The site on the toxin higB-1, a plasmid maintenance system killer protein from Neisseria zoodegmatis, mixes greasy and charged side chains at close quarters. A binder has to cover exposed hydrophobic surface while giving partners to any polar groups it takes away from water. Here the binder is a nanobody, and all structures and binding effects are computed predictions rather than bench measurements.

Target sequence: MIKSFKHKGLAIFFETGNKAGIQANHAEKLKLQLSALNRATSPRDVNAPGWQLHQLSGNLKDHWSIKVNGNWRITFRFNGNDVEVVDYQDYH

Starting nanobody: EVQLVESGGGLVQAGGSLRLFCAASGFTVSSYRMAWLRQAPGKRREWVALIALGGYTLYADSVKDRFTISRDNAKNTVSLQMNSLKPEDTAIYFCARYDLFGESLWGQGTQVTVSS

Backbone model:
């Protein structure tokens, strides 16, 4: 289950459906990805085709990344069966 | 029979405070995302405050630092403390139960009127 977000606009979208804090054309993909994260118990549960799941390095070694669209990615970490610090960023 | 009943609305002068209450029956408020929405005359209903399952809270920018949502699990109620009220806060306020990505149940609403 998703327990916390770093990105406030994404949190509002997940909790309320309000798209003001996200890229509106990402909304359908974000619904799929956030629903999957909310059900996930391990990183492999979000290893869908085209999502390009990979583990981050350095200070973020316990964090994972999946691709939304273009250069945009969702990052997150697991704490047991829960997902934490979900973020949503444009990578160059 | 699942129900949400709002109370505590009324007329208040600008700068004043008001506390709204939402009584839930037929379900436990701690098991759901709970929120307050408002609808001003001639405007669409808008989200105001939410308390998530994890206990964290979210606020619309227009009410941030002035409004506080809280949950009383023992009384099975949700409340909204509204401070520093402005005429722009005049609306019907609705308590809502949320599923993912939207509301699934809301009450009849309570009128809040802020005079200048």
């Amino acid at each position: 289950m998703i327990k916390s977000f770093k990105h406030k606009g994404l949190a509002i979208f997940f909790e309320t459906g309000n798209k003001a804090g996200i890229q509106a054309n990402h909304a359908e993909k974000l619904k799929l990805q956030l629903s999957a994260l909310n059900r996930a118990t391990s990183p492999r549960d979000v290893n869908a085709p085209g999502w390009q799941l990979h583990q981050l390095s350095g200070n973020l070694k316990d964090h994972w990344s999946i691709k939304v669209n273009g250069n945009w990615r969702i990052t997150f970490r697991f704490n047991g069966n829960d997902v934490e610090v979900v973020d949503y960023q444009d990578y160059h | 029979e699942v129900q949400l009943v709002e109370s505590g609305g009324g007329l208040v002068q600008a700068g004043g405070s008001l506390r709204l209450f939402c009584a839930a029956s037929g379900f436990t408020v701690s098991s759901y995302r709970m929120a307050w929405l408002r609808q001003a005359p001639g405007k669409r209903r808008e989200w105001v405050a939410l308390i998530a399952l994890g206990g964290y809270t979210l606020y619309a920018d227009s009410v941030k630092d002035r409004f506080t949502i809280s949950r009383d699990n023992a009384k099975n109620t949700v409340s909204l403390q509204m401070n520093s009220l402005k005429p722009e806060d005049t609306a019907i306020y609705f308590c809502a139960r949320y599923d993912l990505f939207g509301e699934s149940l809301w009450g009849q609403g309570t009128q809040v009127t802020v005079s200048s």

Numbering runs sequentially along each chain and follows no antibody scheme. In the starting model, the nanobody's Arg33, Leu50, Tyr56 and Leu58 gather around target Glu15, while its CDR3 loop reaches target Phe13 and Phe14. Each mutant is built on and compared with the baseline, the best design so far, which begins as this starting sequence.

## Mutant 1: Leu58Gly/Phe101Arg

After Leu58Gly/Phe101Arg, the binder is predicted to bind more loosely. In the baseline, Leu58 in CDR2 rests on target Ala11, Ile12 and Glu15, and Phe101 in CDR3 lies against target Phe13, Phe14, Lys31 and Leu34. The mutant has no reliable placement. Deleting one hydrophobic side chain and putting a positive charge near target Lys31 could each be costly, and their effects cannot be separated.

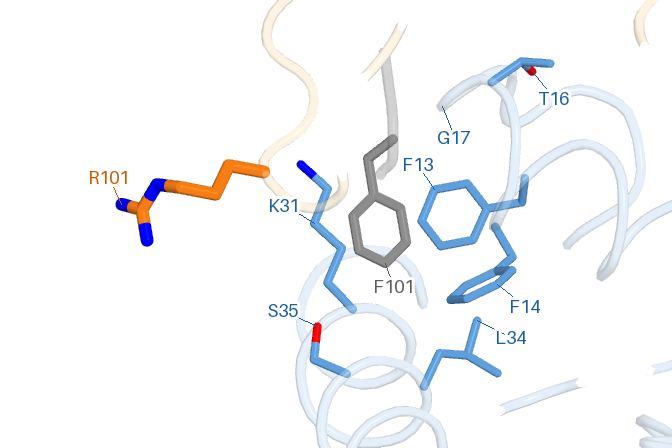
Phe101Arg, laid onto the earlier pose, is shown near target Phe13, Phe14, Lys31 and Leu34, with the old side chain gray, the new one orange and target residues blue. Each close-up shows one of several predicted models, with close polar atoms joined by dashes; some don't hold up in repeat predictions, and the text doesn't count them.

## Mutant 2: Tyr56Lys

The Tyr56Lys variant is a weaker predicted binder than the baseline. Tyr56, in CDR2, lies against target Phe5 and Glu15 and hydrogen-bonds to the glutamate. Lysine could in principle pair with that acid, but the model settles on no clear binding mode. A flexible cation is probably a poor substitute for a flat ring carrying a hydroxyl.

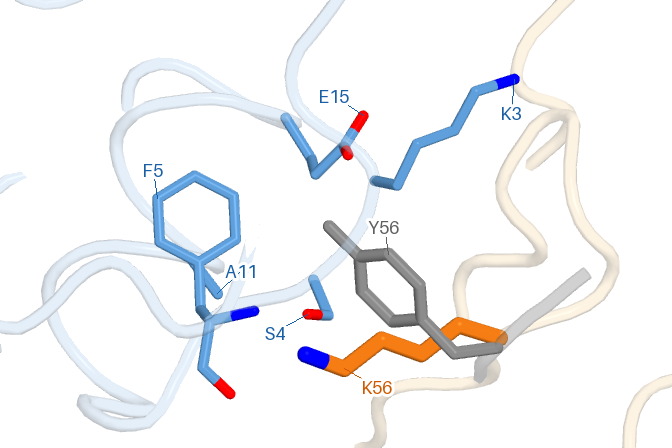
Tyr56Lys, laid onto the earlier pose, is shown with target Lys3, Phe5 and Glu15.

## Mutant 3: Tyr56Phe

Tyr56Phe is dropped, with poorer binding predicted. Phenylalanine retains the ring and lacks only the hydroxyl, yet the pose again becomes uncertain. Together with the lysine result, this suggests that the hydrogen bond from Tyr56 to target Glu15 matters, and that neither a ring alone nor a charge alone replaces it.

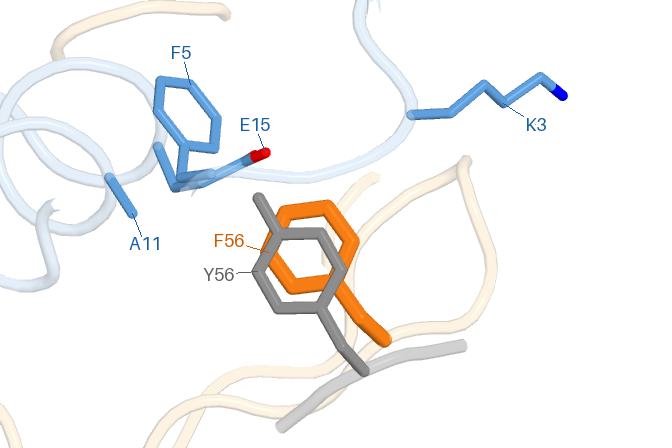
Tyr56Phe is shown with target Phe5, Ala11 and Glu15.

## Mutant 4: Leu50Phe

For Leu50Phe, the model expects binding to fall. Leu50, in CDR2, sits against the side of target Glu15. No dependable pose emerges with phenylalanine, so its contacts are unknown. The larger, stiffer ring may not fit among the binder side chains already surrounding that glutamate.

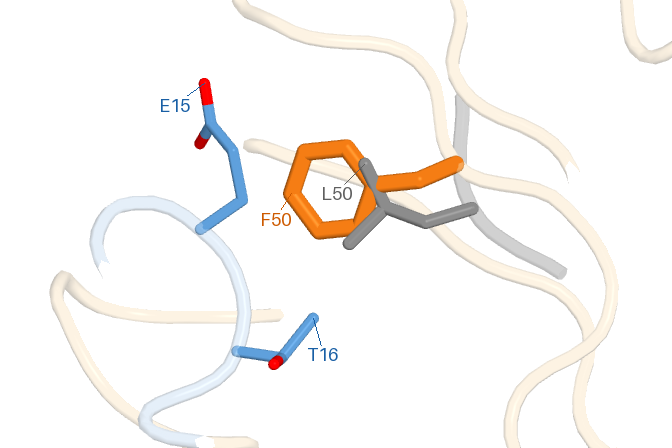
Leu50Phe is shown with target Glu15 and Thr16.

## Mutant 5: Leu100Pro

For the Leu100Pro variant, predicted binding improves greatly. Leu100, in CDR3, touches target Phe14, whereas the proline lies against target Thr16. Elsewhere, binder Arg33 gains hydrogen bonds to the backbone of target Phe14 and Glu15, and binder Ala52 meets Glu15. Proline restricts its own backbone, so it plausibly holds the loop in a shape that suits the site. This mutant becomes the baseline.

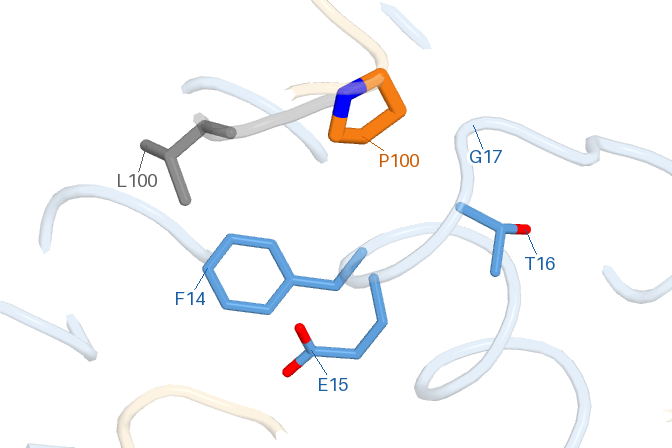
Leu100Pro is shown with target Phe14, Glu15 and Thr16, the old binder laid onto the new pose.

## Mutant 6: Gly102Arg/Glu103Val

The binder is altered by Gly102Arg/Glu103Val, and its modelled grip tightens. Neither original CDR3 residue holds a lasting target contact. Arg102 only grazes target Glu15 and Thr16, and Val103 makes no regular contact. Binder Trp47, Tyr98 and Pro100 gain packing on target Ile12, Glu15 and Phe14 respectively, while the contacts just gained by Arg33 and Ala52 fade.

A more positive loop may suit the nearby glutamate, or the loop may simply sit better. Neither mutation can be credited alone, and both join Pro100 in the baseline.

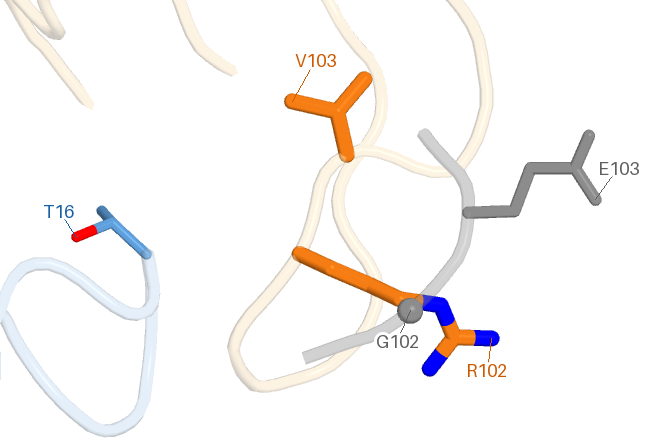
Gly102Arg/Glu103Val is shown with target Thr16, the old binder laid onto the new pose.

## Mutant 7: Phe101Tyr

After Phe101Tyr, the binder likely binds much more loosely. In this baseline, Phe101 combines its ring contacts with backbone hydrogen bonds to target Phe14 and Gly17. Tyrosine keeps Phe13, Phe14 and Lys31 and touches Gly17, but loses Leu34 and those hydrogen bonds. Binder Leu53 also leaves target Met1. The added hydroxyl seems to unseat the ring from a snug, largely nonpolar patch.

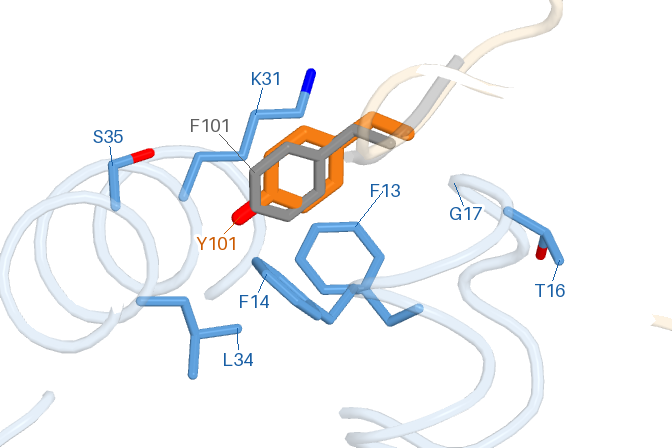
Phe101Tyr is shown with target Phe13, Phe14, Gly17, Lys31 and Leu34.

## Mutant 8: Ser31Asn/Gly54Ala

The Ser31Asn/Gly54Ala variant is computed to be a weaker binder than the baseline. Position 31, in CDR1, has no persistent target contact as either residue. In CDR2, Ala54 presses on target Lys3, which glycine only brushes, and the backbone of binder Tyr59 gains a hydrogen bond to target Lys8. However, Tyr98 loses target Glu15 and Pro100 loses target Phe14. Contact at the edge may come at the centre's expense, though either mutation could be responsible.

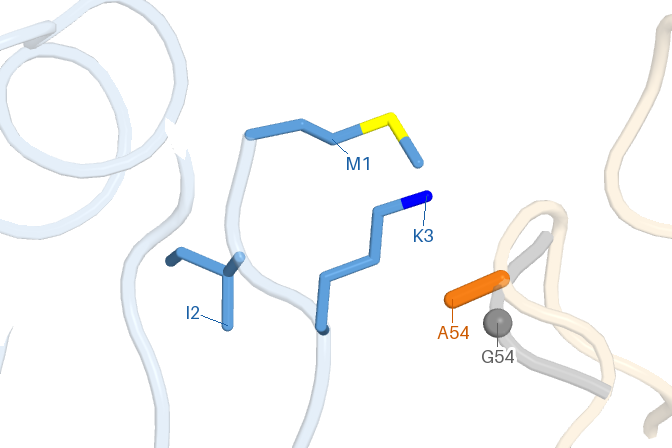
Gly54Ala is shown with target Met1, Ile2 and Lys3.

## Mutant 9: Leu50Ile

Leu50Ile is set aside, as it is expected to bind far worse. Isoleucine still touches target Glu15, but binder Trp47 loses target Thr16, while Phe101 picks up target Gly17. These small shifts hardly account for so large a drop. With phenylalanine also disfavored, the position appears sensitive to shape, and branching next to the backbone may disturb its neighbors.

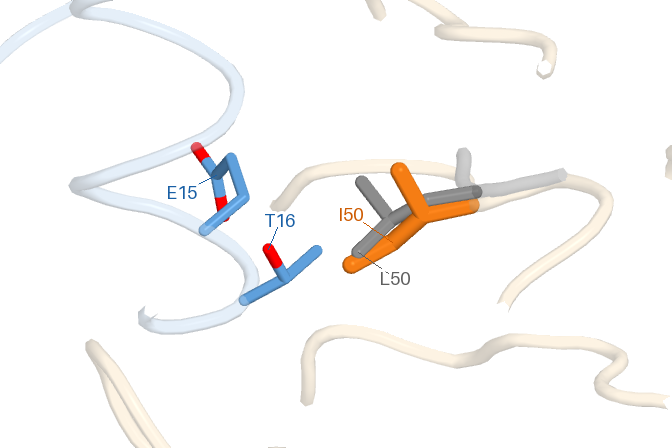
Leu50Ile is shown beside target Glu15 and Thr16.

## Mutant 10: Leu58Ile

For Leu58Ile, the model expects binding to fall sharply. Leucine spans target Ala11, Ile12 and Glu15, while isoleucine keeps the latter two and misses Ala11. Binder Phe101 again picks up target Gly17. The isomers are similarly greasy, so the likely difference is that leucine's forked tip covers this stretch of helix better.

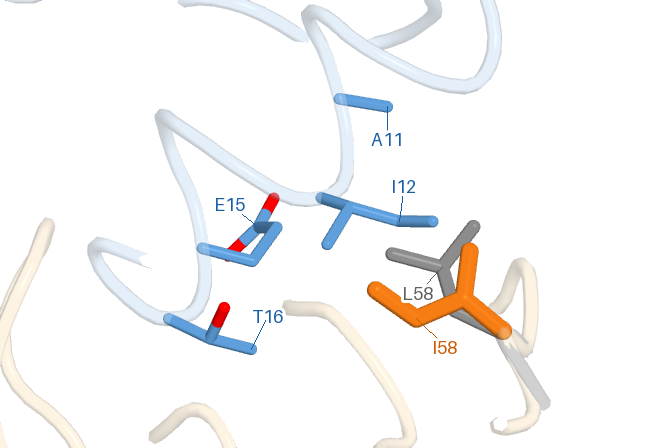
Leu58Ile is shown with target Ala11, Ile12 and Glu15.

## Mutant 11: Phe101Ile

For the Phe101Ile variant, binding probably deteriorates severely. The baseline ring contacts target Phe13, Phe14, Lys31 and Leu34, but with isoleucine the binder cannot be placed with confidence. Hydrophobicity alone is apparently insufficient. Taken with the tyrosine result, the patch seems to favor a flat ring without a polar tip.

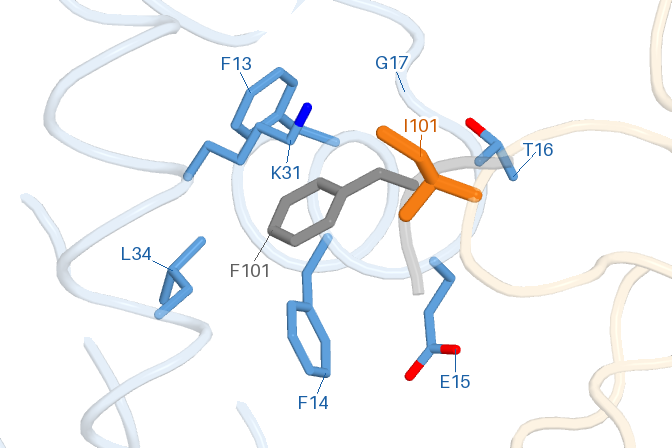
Phe101Ile is shown with target Phe13, Phe14, Lys31 and Leu34.

## Mutant 12: Arg33Ser

The binder is altered by Arg33Ser, and its predicted hold on the target strengthens. Arg33, in CDR1, lies against target Glu15 and forms a salt bridge with it. Serine replaces that with a hydrogen bond to the same residue, and binder Tyr59 gains a backbone hydrogen bond to target Lys8. A small donor may satisfy the glutamate with less crowding and a lower cost of shedding water. Ser33 enters the baseline.

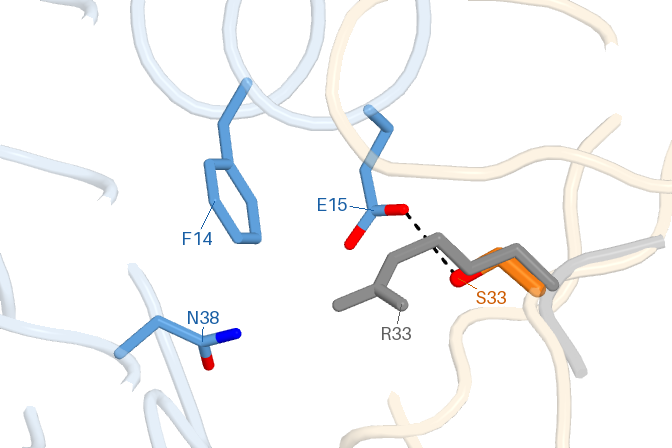
Arg33Ser is shown with target Phe14, Glu15 and Asn38.

## Mutant 13: Tyr98Lys/Pro100Val

After Tyr98Lys/Pro100Val, the binder is expected to bind far more loosely. Like the tyrosine, Lys98 in CDR3 contacts target Glu15 and Thr16, and it adds a hydrogen bond to the Glu15 backbone. Val100 keeps proline's contact with target Phe14. The contacts therefore do not explain the loss, which could stem from removing the aromatic ring, the proline's constraint, or both.

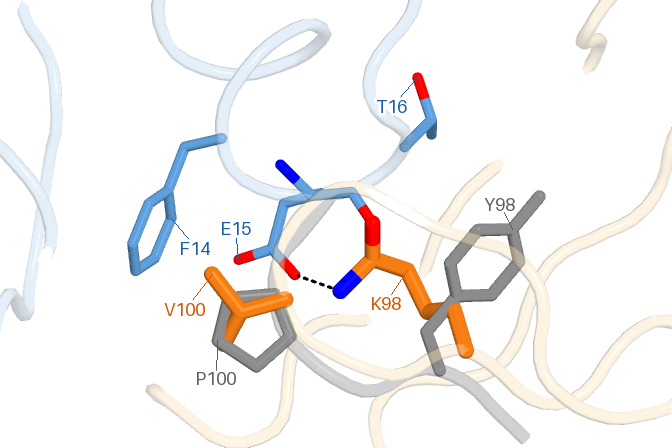
Tyr98Lys/Pro100Val is shown with target Phe14, Glu15 and Thr16.

## Mutant 14: Pro100Arg

The Pro100Arg variant is a much weaker predicted binder than the baseline. Arginine still lies against target Phe14, and binder Phe101 even gains a backbone hydrogen bond to target Glu15. With no contact lost, the result points toward proline's effect on loop shape, although arginine's size and charge could also contribute.

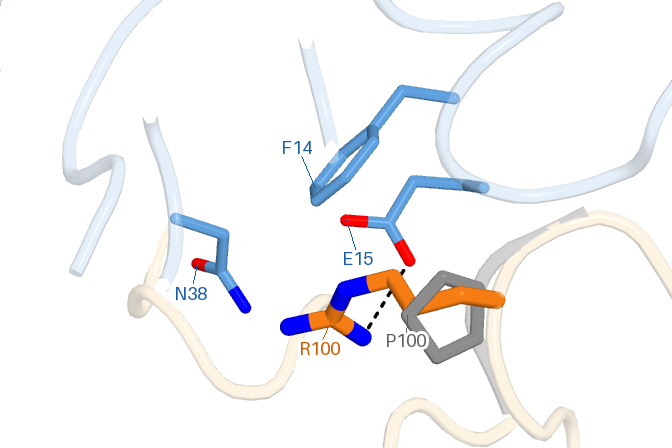
Pro100Arg is shown with target Phe14, Glu15 and Asn38.

## Mutant 15: Ala52Gln

Ala52Gln is dropped, with far poorer binding computed. Ala52, in CDR2, just skims target Glu15. Glutamine skims both Glu15 and target Ile2 but forms no hydrogen bond with either. These faint contacts say little about the cause, though a larger polar group without a partner may be a burden here.

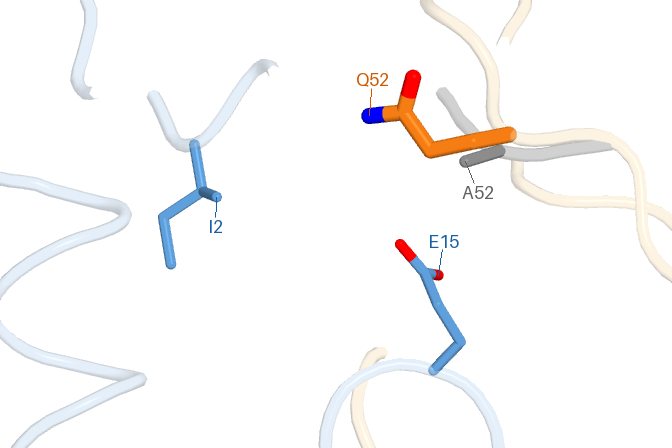
Ala52Gln is shown with target Ile2 and Glu15.

## Mutant 16: Ser33Lys

For Ser33Lys, the model expects binding to fall steeply. In place of serine's hydrogen bond, lysine lies against target Glu15, forms a salt bridge with it, and bonds to the backbone of target Phe14 and Glu15. Binder Phe101 gains target Gly17, but Leu53, Tyr98 and Pro100 lose target Met1, Glu15 and Phe14 respectively. Both long cations fare worse than serine, suggesting that their bulk costs more than the ion pair returns.

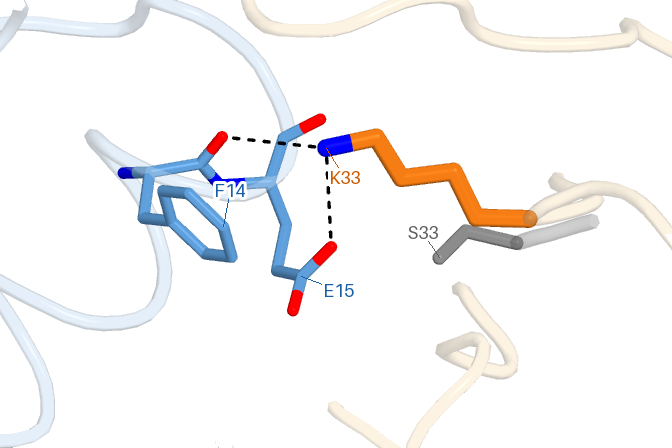
Ser33Lys is shown with target Phe14 and Glu15.

## Mutant 17: Pro100Ala

For the Pro100Ala variant, predicted binding deteriorates markedly. Alanine preserves the contact with target Phe14, and binder Phe101 adds a backbone hydrogen bond to target Glu15 and packing on Gly17. Alanine is small and neutral, so bulk and charge cannot be the explanation. Leucine, arginine and alanine all touch Phe14 yet trail proline, which supports a role for its backbone constraint.

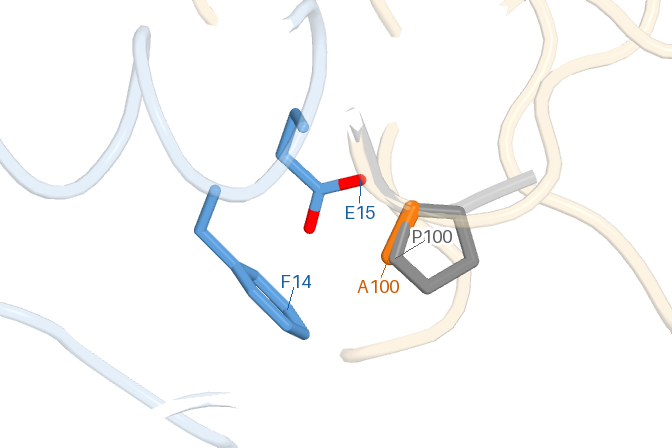
Pro100Ala is shown with target Phe14 and Glu15.

## Mutant 18: Arg102Leu

The binder is altered by Arg102Leu, and its modelled grip loosens. Both side chains only brush target Glu15 and Thr16, with leucine also grazing Gly17, but binder Tyr98 loses its contact with Glu15. Arginine may help through longer-range attraction to the glutamate or by supporting the loop. The baseline keeps Arg102.

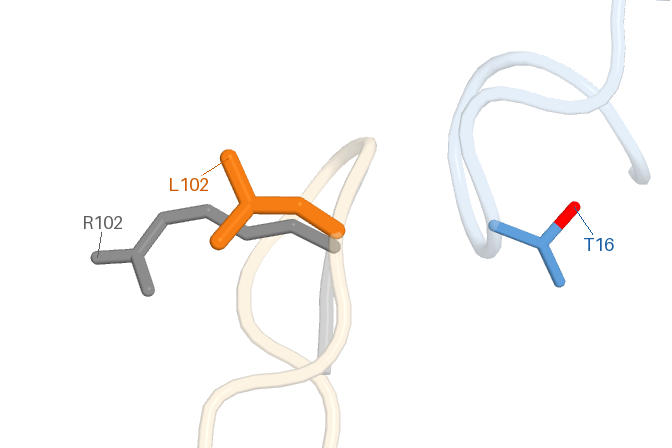
Arg102Leu is shown with target Thr16.

## What the target favors

The best design is mutant 12, which carries Arg33Ser/Leu100Pro/Gly102Arg/Glu103Val. It has a confidently modelled interface and is predicted to bind far better than the starting nanobody.

Final sequence: EVQLVESGGGLVQAGGSLRLFCAASGFTVSSYSMAWLRQAPGKRREWVALIALGGYTLYADSVKDRFTISRDNAKNTVSLQMNSLKPEDTAIYFCARYDPFRVSLWGQGTQVTVSS

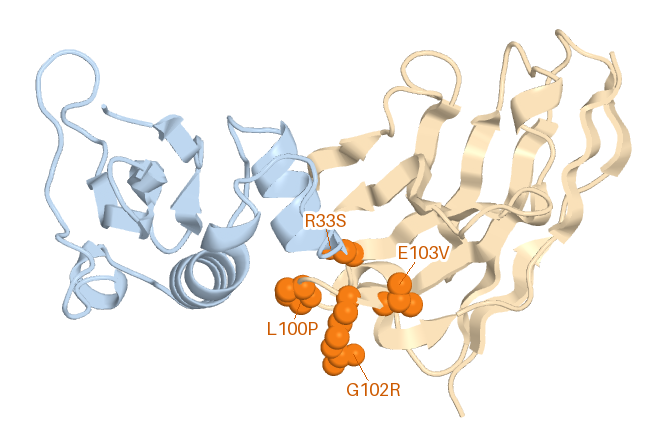
The whole final complex is shown with the target pale blue, the binder pale orange and the side chains that differ from the start as orange spheres.

The predictions favor an interface built around target Glu15, with neutral hydroxyl donors at binder Ser33 and Tyr56, leucines at 50 and 58, and a small residue at 52. Binder Trp47 and Tyr98 extend the packing over target Ile12 and Thr16. At the margins, binder Leu53 meets target Met1, and Tyr59 and Asp61 engage target Lys8, though none of these is varied alone.

In CDR3, the predictions favor phenylalanine at 101 for the patch formed by target Phe13, Phe14, Lys31 and Leu34, preceded by proline at 100. Arginine is preferred to leucine at 102, while the separate value of Val103 is unknown.

They disfavor long cations at 33 and 56, loss of the Tyr56 hydroxyl, a hydroxyl added to Phe101, and even isoleucine in place of the interface leucines at 50 and 58. Across this site, exact shape and a well-held loop appear to count for more than extra salt bridges or hydrogen bonds.